The target is GTP cyclohydrolase 1 type 2 from Clostridium, possibly a single domain of it: MNYTKVKFEIYLPFDFVEKLREGINRTGALTVGKYDNCISITEVSGYYRPLKGSDPYLGKANSLSIQKEAKMEFTCSKDLALEVINVIKNIHPYEEPVYNIIPVIN

The starting nanobody, numbered sequentially rather than by an antibody scheme, is: EVQLVESGGGLVQAGESLRLSCAASGSNSTFNREGWYRQPPGKQREGVAAIFSNGRAKYAESVKGRFAISKANAKNTVYLQMNSLRPEDTAVYYCKVILNGTGYWGQGTQVTVSS

Predicted structure:
């Protein structure tokens, strides 16, 4: 099945939501009709355990962590996806940012 | 390639202070995150302090109130001020920076705190 748009789901600290929104908006990915900066933000409880050999920025590996994070969501043209990924890597504070790119038909 | 050079480690008495420095070269970009880790003898490495591109600092509970991370952007250097040192702070201290999803490590500097 062919698709022309993708949905991004990006998990990040709340402190970086505004900076990431601004960066992504400059790509044109957040434009819907006559509006820009079009995102949704949800607060989530992120569960994760850094495994042996990882280096979490605070504390030790192998401890379960529960952190409140922002989930940022928006839909854009698939042609902008690579540019959006580059913006995420430039702005996101984590070494391995978690995000999903999901084909959509709408 | 980003290269990190650490300095300021040594042997000190409990209750004294040290300041670690980590000078970065090989990049003109602002780092996503900079931080300090330590590896005590016979234990796994642990994150101690981090400073983010927005200037916010975070600390492990064991060092909160005693350690302070700061950076001098003009010198491309990150510091760890360690006050009220305890024998438990004995470790090899490493700096790490994140640039565009990639982590870079320093060589480590030994800090030994005697009673």
């Amino acid at each position: 099945m062919n698709y022309t748009k993708v949905k991004f789901e990006i998990y990040l600290p709340f402190d970086f939501v505004e900076k990431l929104r601004e960066g992504i908006n400059r790509t044109g990915a957040l434009t819907v009709g006559k509006y820009d900066n079009c995102i949704s933000i949800t607060e989530v409880s992120g569960y994760y355990r850094p495994l042996k050999g990882s280096d979490p920025y605070l504390g030790k590996a192998n401890s379960l962590s529960i952190q409140k994070e922002a989930k940022m969501e928006f839909t854009c043209s698939k042609d902008l996806a690579l540019e959006v990924i580059n913006v995420i890597k430039n702005i996101h504070p984590y070494e391995e940012p978690v995000y999903n790119i999901i084909p959509v038909i709408n | 390639e980003v290269q990190l050079v650490e300095s300021g480690g040594g042997l000190v008495q409990a209750g004294e202070s040290l300041r670690l420095s980590c000078a970065a070269s090989g990049s003109n970009s602002t780092f996503n995150r900079e931080g300090w880790y330590r590896q005590p003898p016979g234990k796994q490495r642990e994150g101690v302090a981090a400073i983010f591109s927005n200037g916010r600092a975070k600390y492990a509970e064991s060092v909160k109130g005693r350690f302070a991370i700061s950076k001098a952007n003009a010198k491309n250097t990150v510091y760890l001020q360690m006050n009220s040192l305890r024998p438990e702070d004995t470790a090899v201290y490493y700096c790490k920076v994140i640039l565009n999803g990639t982590g870079y490590w320093g060589q480590g500097t030994q800090v030994t705190v005697s009673s």

All structures and binding effects described here are computed, not measured.

Problem: After K96F+T102D, is the binder predicted to attach better than the starting design, our reference?

Solution: No, less well. In the reference's CDR3, K96 forms a salt bridge with target E95, which T102 only grazes. The variant's placement is uncertain, but removing a positive charge and adding a negative one near a glutamate plausibly hurts.

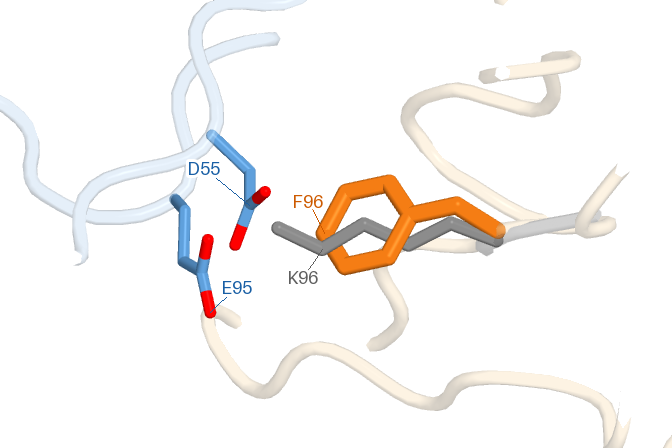
K96F near target D55 and E95, overlaid on the reference pose, with the old side chain gray, the new one orange and target residues blue. Dashes in these pictures mark polar contacts in a single prediction; only those that persist from model to model count as bonds in the text.

Problem: Can we make R33I+N54V and expect to keep binding?

Solution: No, binding likely drops. R33 in CDR1 lies against target Y57 and hydrogen-bonds to the backbone of P93, while N54 in CDR2 touches target F16. No reliable pose emerges. Isoleucine cannot make arginine's side-chain hydrogen bond, which may contribute.

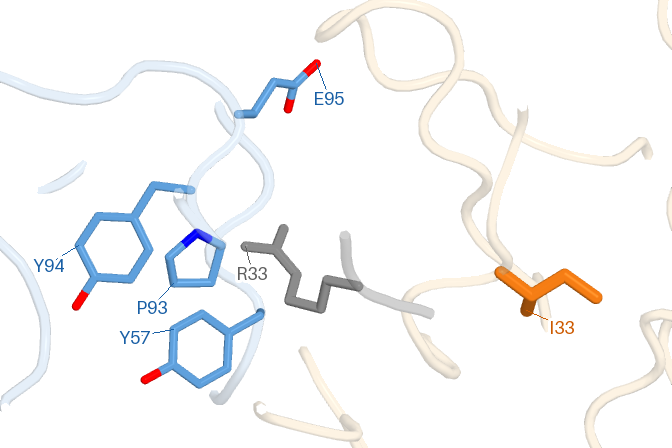
R33I overlaid on the reference pose, with target Y57, P93, Y94 and E95.

Problem: If we introduce N54T+N100R, does predicted binding go down?

Solution: No, it goes up. T54 keeps the contact with target F16. In CDR3, N100 hydrogen-bonds only to target N90, whereas R100 also bonds to N86 and rests against K89 and N90. Arginine's long chain and polar tip seem suited to this helical surface, though either substitution could contribute. This variant becomes the reference.

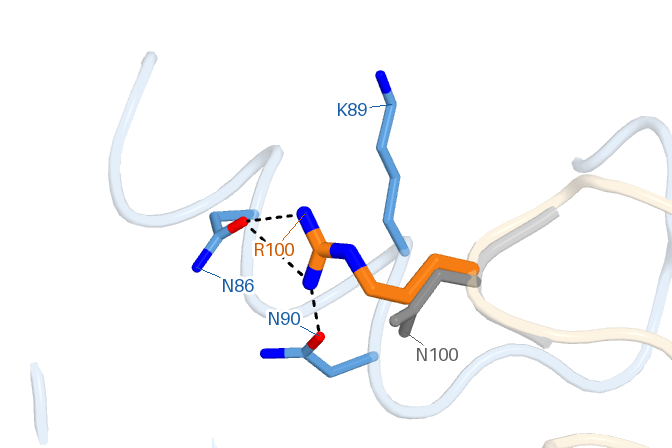
N100R with target N86, K89 and N90.

Problem: Would T54R+G103F change how the binder is predicted to bind?

Solution: Yes, it binds far more weakly in the model. T54 sits against target F16, and the backbone of G103 in CDR3 hydrogen-bonds to target E95. Both replacements are much larger and may crowd the interface, but the variant cannot be placed reliably.

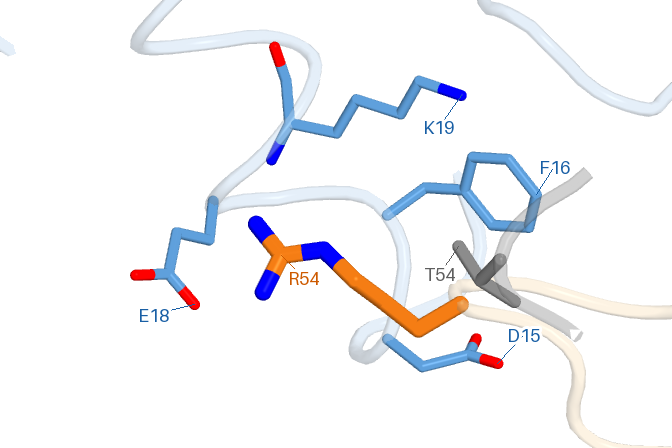
T54R overlaid on the reference pose, with target D15, F16, E18 and K19.

Problem: Suppose we introduce F52Y+G103N. What happens to binding?

Solution: It probably weakens greatly. F52 in CDR2 nestles against the target's aromatic F16 and Y57. Tyrosine keeps the ring but adds a hydroxyl, while asparagine may restrict the backbone that reaches target E95. With the pose unresolved, either could be responsible.

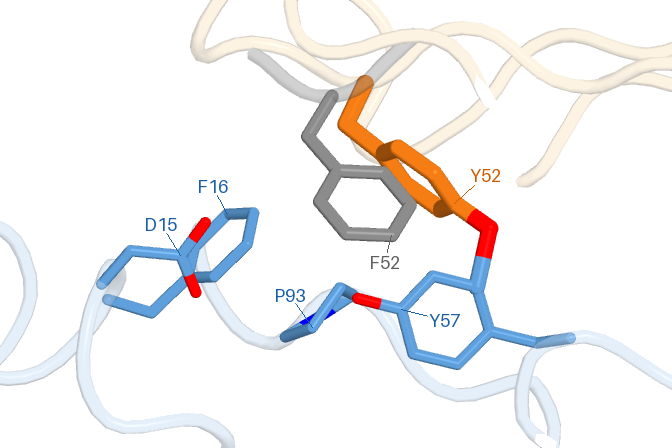
F52Y with target D15, F16, Y57 and P93.

Problem: How does R100L+G101N fare against the reference?

Solution: It is predicted to fare far worse, with no dependable binding geometry. Leucine cannot supply R100's hydrogen bonds to target N86 and N90. Neighboring G101 only brushes target K89, Y94 and E95, so its contacts say little about asparagine's effect.

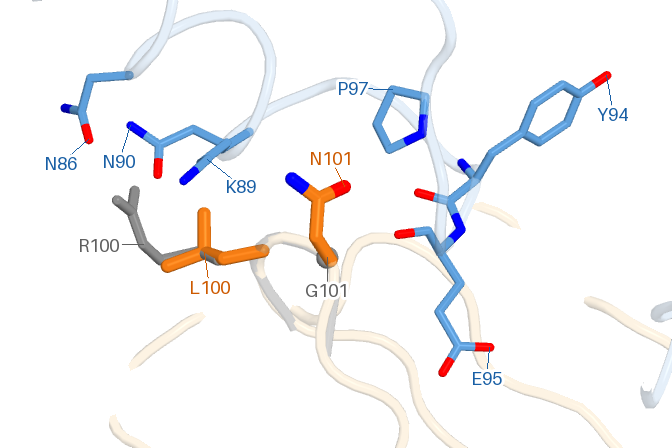
R100L+G101N overlaid on the reference pose, with target N86, K89, N90, Y94, E95 and P97.

Problem: After F52I+K58Y, is the binder expected to attach better?

Solution: No, far less well, and its position is uncertain. Branched isoleucine may cover target F16 and Y57 less well than a flat ring. K58 in CDR2 only skims target Y57 and L58, and tyrosine's effect there cannot be separated out.

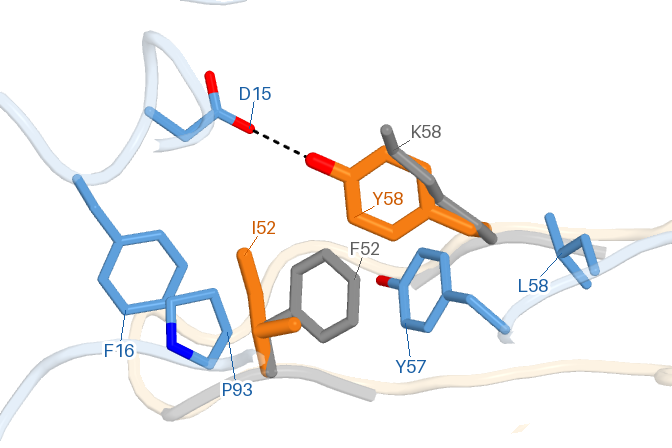
F52I+K58Y with target D15, F16, Y57, L58 and P93.

Problem: Can we make F52N+I98V and expect binding to hold?

Solution: No, it likely drops. Asparagine puts a small polar group where F52 meets the target's aromatic rings, and valine shortens I98, the CDR3 residue leaning on target E95. Lost nonpolar contact is a reasonable guess, although the modelled pose is unreliable.

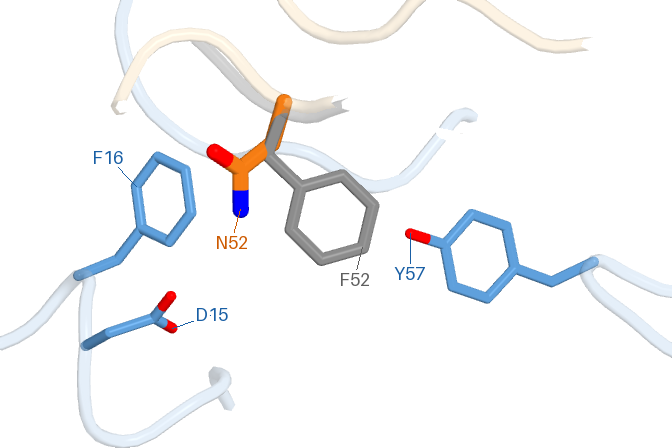
F52N with target D15, F16 and Y57.

Problem: If we introduce F52L+S53R, does predicted binding go down?

Solution: Yes, it drops, and no clear pose emerges. Leucine stays hydrophobic but gives up the ring facing target F16 and Y57. S53 in CDR2 hydrogen-bonds to target K19 in the reference, so arginine could bring like charges together.

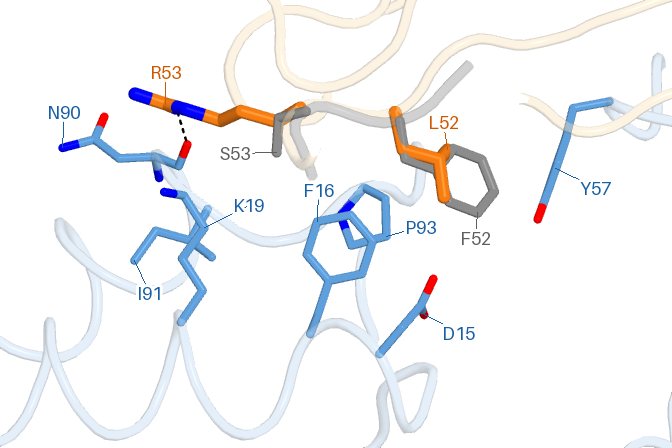
F52L+S53R with target D15, F16, K19, Y57, N90, I91 and P93.

Problem: Would S53D+I98F alter predicted binding?

Solution: Yes, it becomes far weaker. Aspartate might in principle pair with target K19, serine's partner, but the model yields no trustworthy arrangement to show this. Phenylalanine may be too bulky where I98 meets target E95.

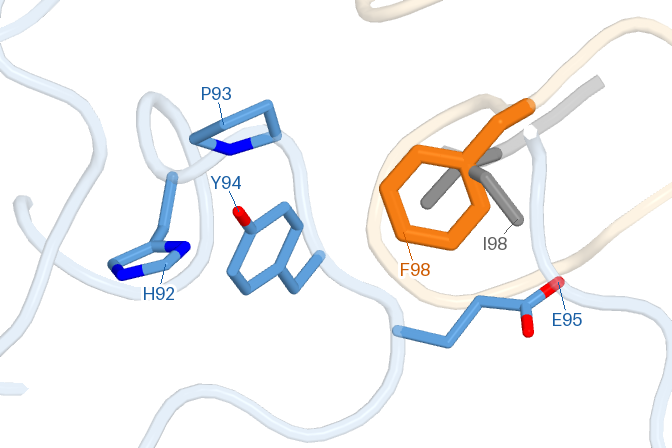
I98F with target H92, P93, Y94 and E95.

Problem: Suppose we introduce F52T+R100M. What becomes of binding?

Solution: It probably weakens sharply. Threonine offers little surface to target F16 and Y57, and methionine lacks the polar tip that bonds to target N86 and N90. Separate patches may suffer at once, though the variant's placement is unknown.

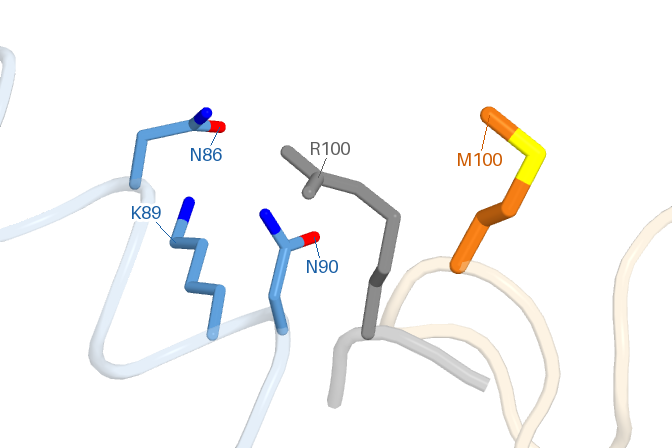
R100M overlaid on the reference pose, with target N86, K89 and N90.

Problem: How does T54Q+R100I compare with the reference?

Solution: It fares far worse in the prediction, without a settled pose. Glutamine lengthens the side chain beside target F16. Isoleucine has neither arginine's reach nor its hydrogen-bond donors, which may matter along the target helix bearing N86 and N90.

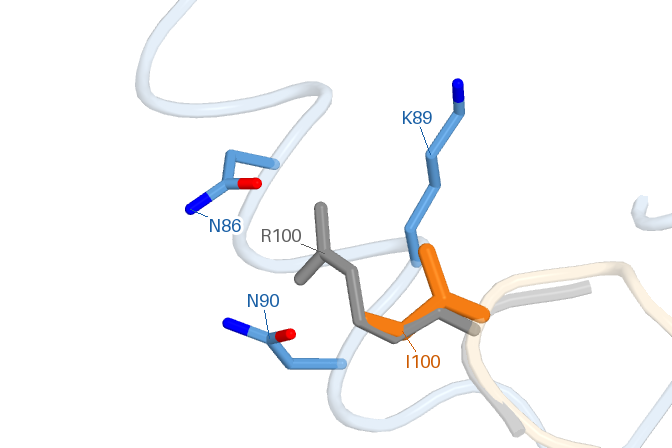
R100I overlaid on the reference pose, with target N86, K89 and N90.

Problem: After N32S+R33F, is the binder predicted to attach better?

Solution: No, far less well. These CDR1 residues grip the target's backbone, N32 at K89, N90 and H92, and R33 at P93. Serine may be too short, and phenylalanine's ring cannot replace arginine's hydrogen bond. The variant's own contacts remain uncertain.

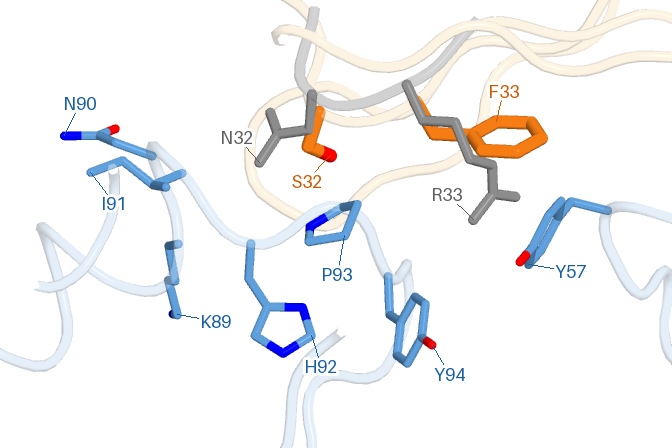
N32S+R33F overlaid on the reference pose, with target Y57, K89, N90, I91, H92, P93 and Y94.

Problem: Can we make K96N+I98Y and expect to preserve binding?

Solution: No, it likely drops steeply. Both positions face target E95. Neutral asparagine cannot form K96's salt bridge, and tyrosine adds bulk where isoleucine fits. The pose is unresolved, but as with K96F, lost charge is a plausible contributor.

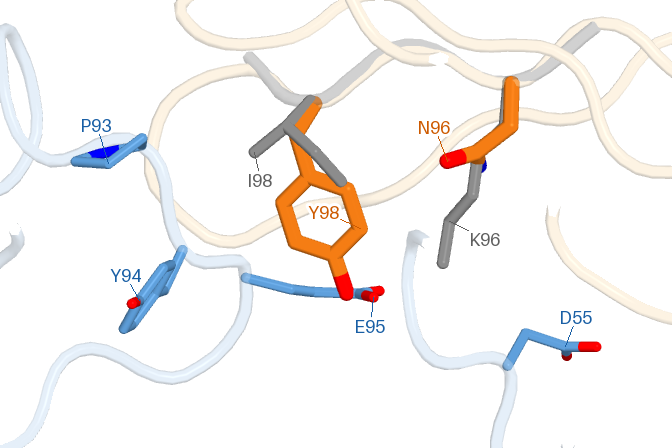
K96N+I98Y overlaid on the reference pose, with target D55, P93, Y94 and E95.

Problem: If we introduce R56T+R100M, does predicted binding go down?

Solution: Yes, it drops. R56 in CDR2 forms a salt bridge with target D15, whereas T56 hardly reaches it. M100 still lies along target K89 and N90 but loses the hydrogen bonds to N86 and N90. Nonpolar contact alone apparently cannot make up for these combined polar losses.

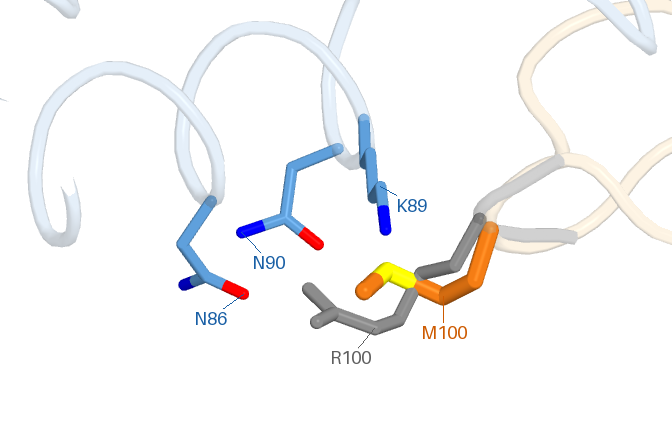
R100M with target N86, K89 and N90.

Problem: Would T54I+I98N make any difference to predicted binding?

Solution: Yes, it is far weaker, and the binder has no convincing placement. Isoleucine removes the hydroxyl from the residue beside target F16, while asparagine replaces the hydrocarbon resting on target E95. Either change of polarity could be unfavorable.

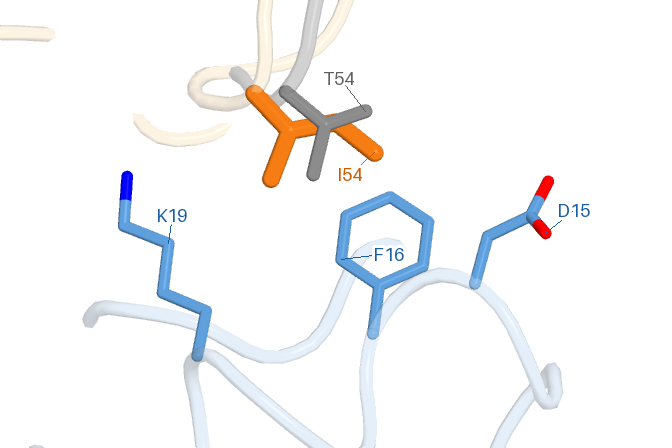
T54I with target D15, F16 and K19.

Problem: Suppose we introduce Y59H+G103M. How does binding respond?

Solution: It probably weakens greatly. Y59 in CDR2 has only a glancing contact with target L58, which explains little. No pose is dependable, but methionine, like phenylalanine and asparagine before it, may disturb a backbone that needs glycine to approach target E95.

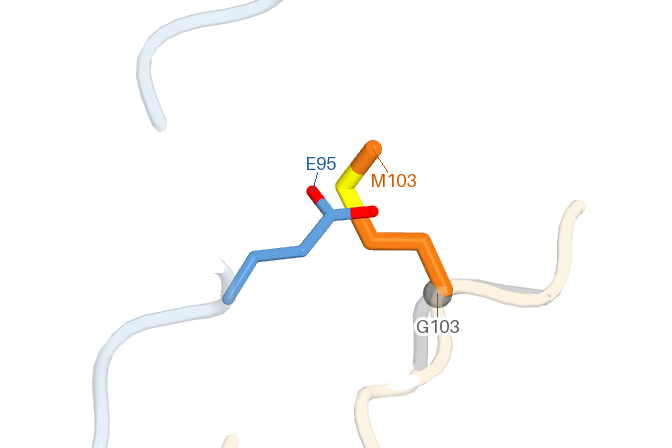
G103M overlaid on the reference pose, with target E95.

Problem: How does K58V+G101S fare against the reference?

Solution: It is predicted to fare far better. Where K58 only skims target Y57 and L58, V58 sits snugly against both, suggesting that a compact hydrophobic residue suits this loop. S101 turns glycine's faint touch into real contact with target E95. Elsewhere, binder T54 gains contact and a hydrogen bond with target D15, while binder S53 loses its bond to target K19. Neither substitution can be credited alone, and both enter the new reference.

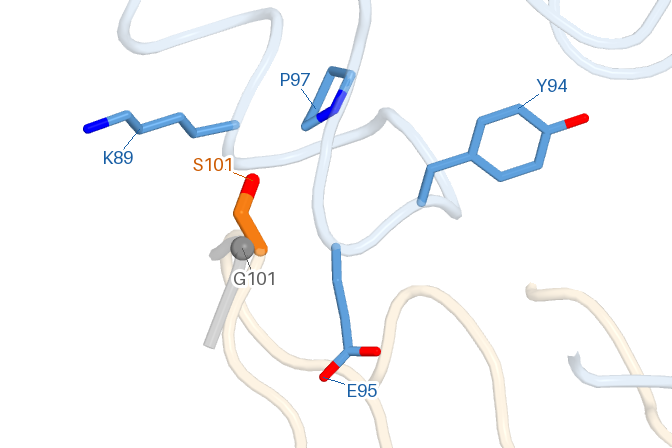
G101S with target K89, Y94, E95 and P97.

Problem: After R33M+I98V, is the binder expected to attach better?

Solution: No, far less well. M33 loses arginine's hydrogen bond to the target's P93 backbone and only grazes Y57 and P93, while V98 still contacts target E95. Binder N32 also loses its bond to target K89 and its packing against H92, and framework Q44 shifts from target K60 to K52. The contacts point toward position 33, though valine's share is not isolated.

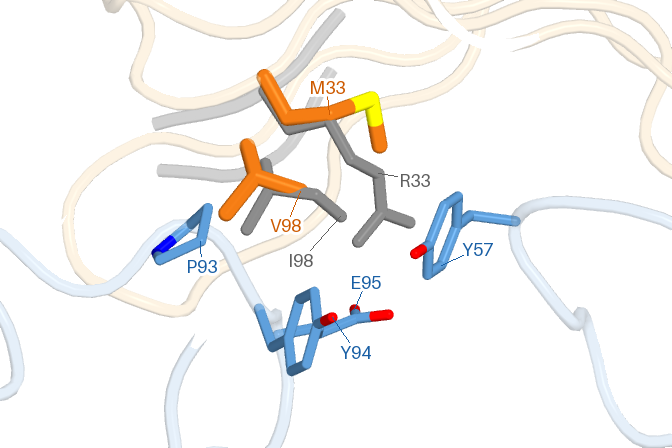
R33M+I98V with target Y57, P93, Y94 and E95.

The best design overall carries N54T+K58V+N100R+G101S. It is predicted to bind far better than the start, with a confidently modelled interface: EVQLVESGGGLVQAGESLRLSCAASGSNSTFNREGWYRQPPGKQREGVAAIFSTGRAVYAESVKGRFAISKANAKNTVYLQMNSLRPEDTAVYYCKVILRSTGYWGQGTQVTVSS

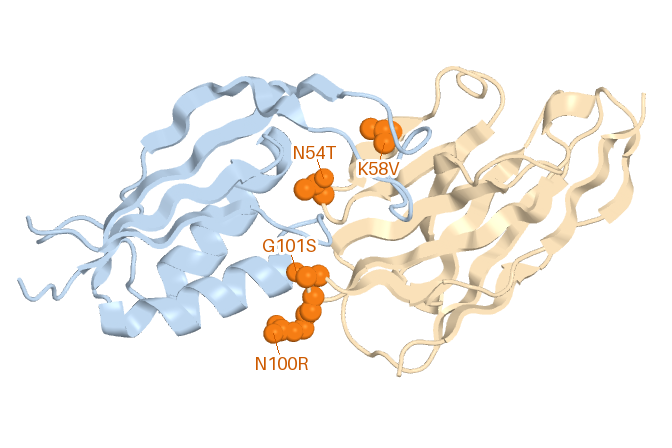
The whole final complex, with the target pale blue, the binder pale orange and side chains that differ from the start as orange spheres.

What does this target want from a binder? Every substitution was tested in a pair, so preferences at single positions are inferences. Around target Y57, the predictions favor an aromatic F52, which also meets target F16, and a compact hydrophobic V58. The unvaried framework supports this region: Y37, R45 and W105 engage target D55, Q44 and E46 flank target K60, and G47 bonds backbone to backbone with target G59.

The target's acidic residues favor positive partners, R56 for D15 and K96 for E95. Small polar T54 adds a hydrogen bond to D15, while aliphatic I98, small S101 and the backbone of G103 surround E95. Along the target's stretch from N86 to P93, the predictions favor hydrogen-bonding side chains at binder N32, R33 and R100.

They disfavor replacing those polar anchors with hydrophobic residues, neutralizing the salt bridges, altering F52, putting aromatic bulk at 98 or adding a side chain at 103. The gains come in variants that keep the anchors and build up contacts at nearby, lightly engaged positions.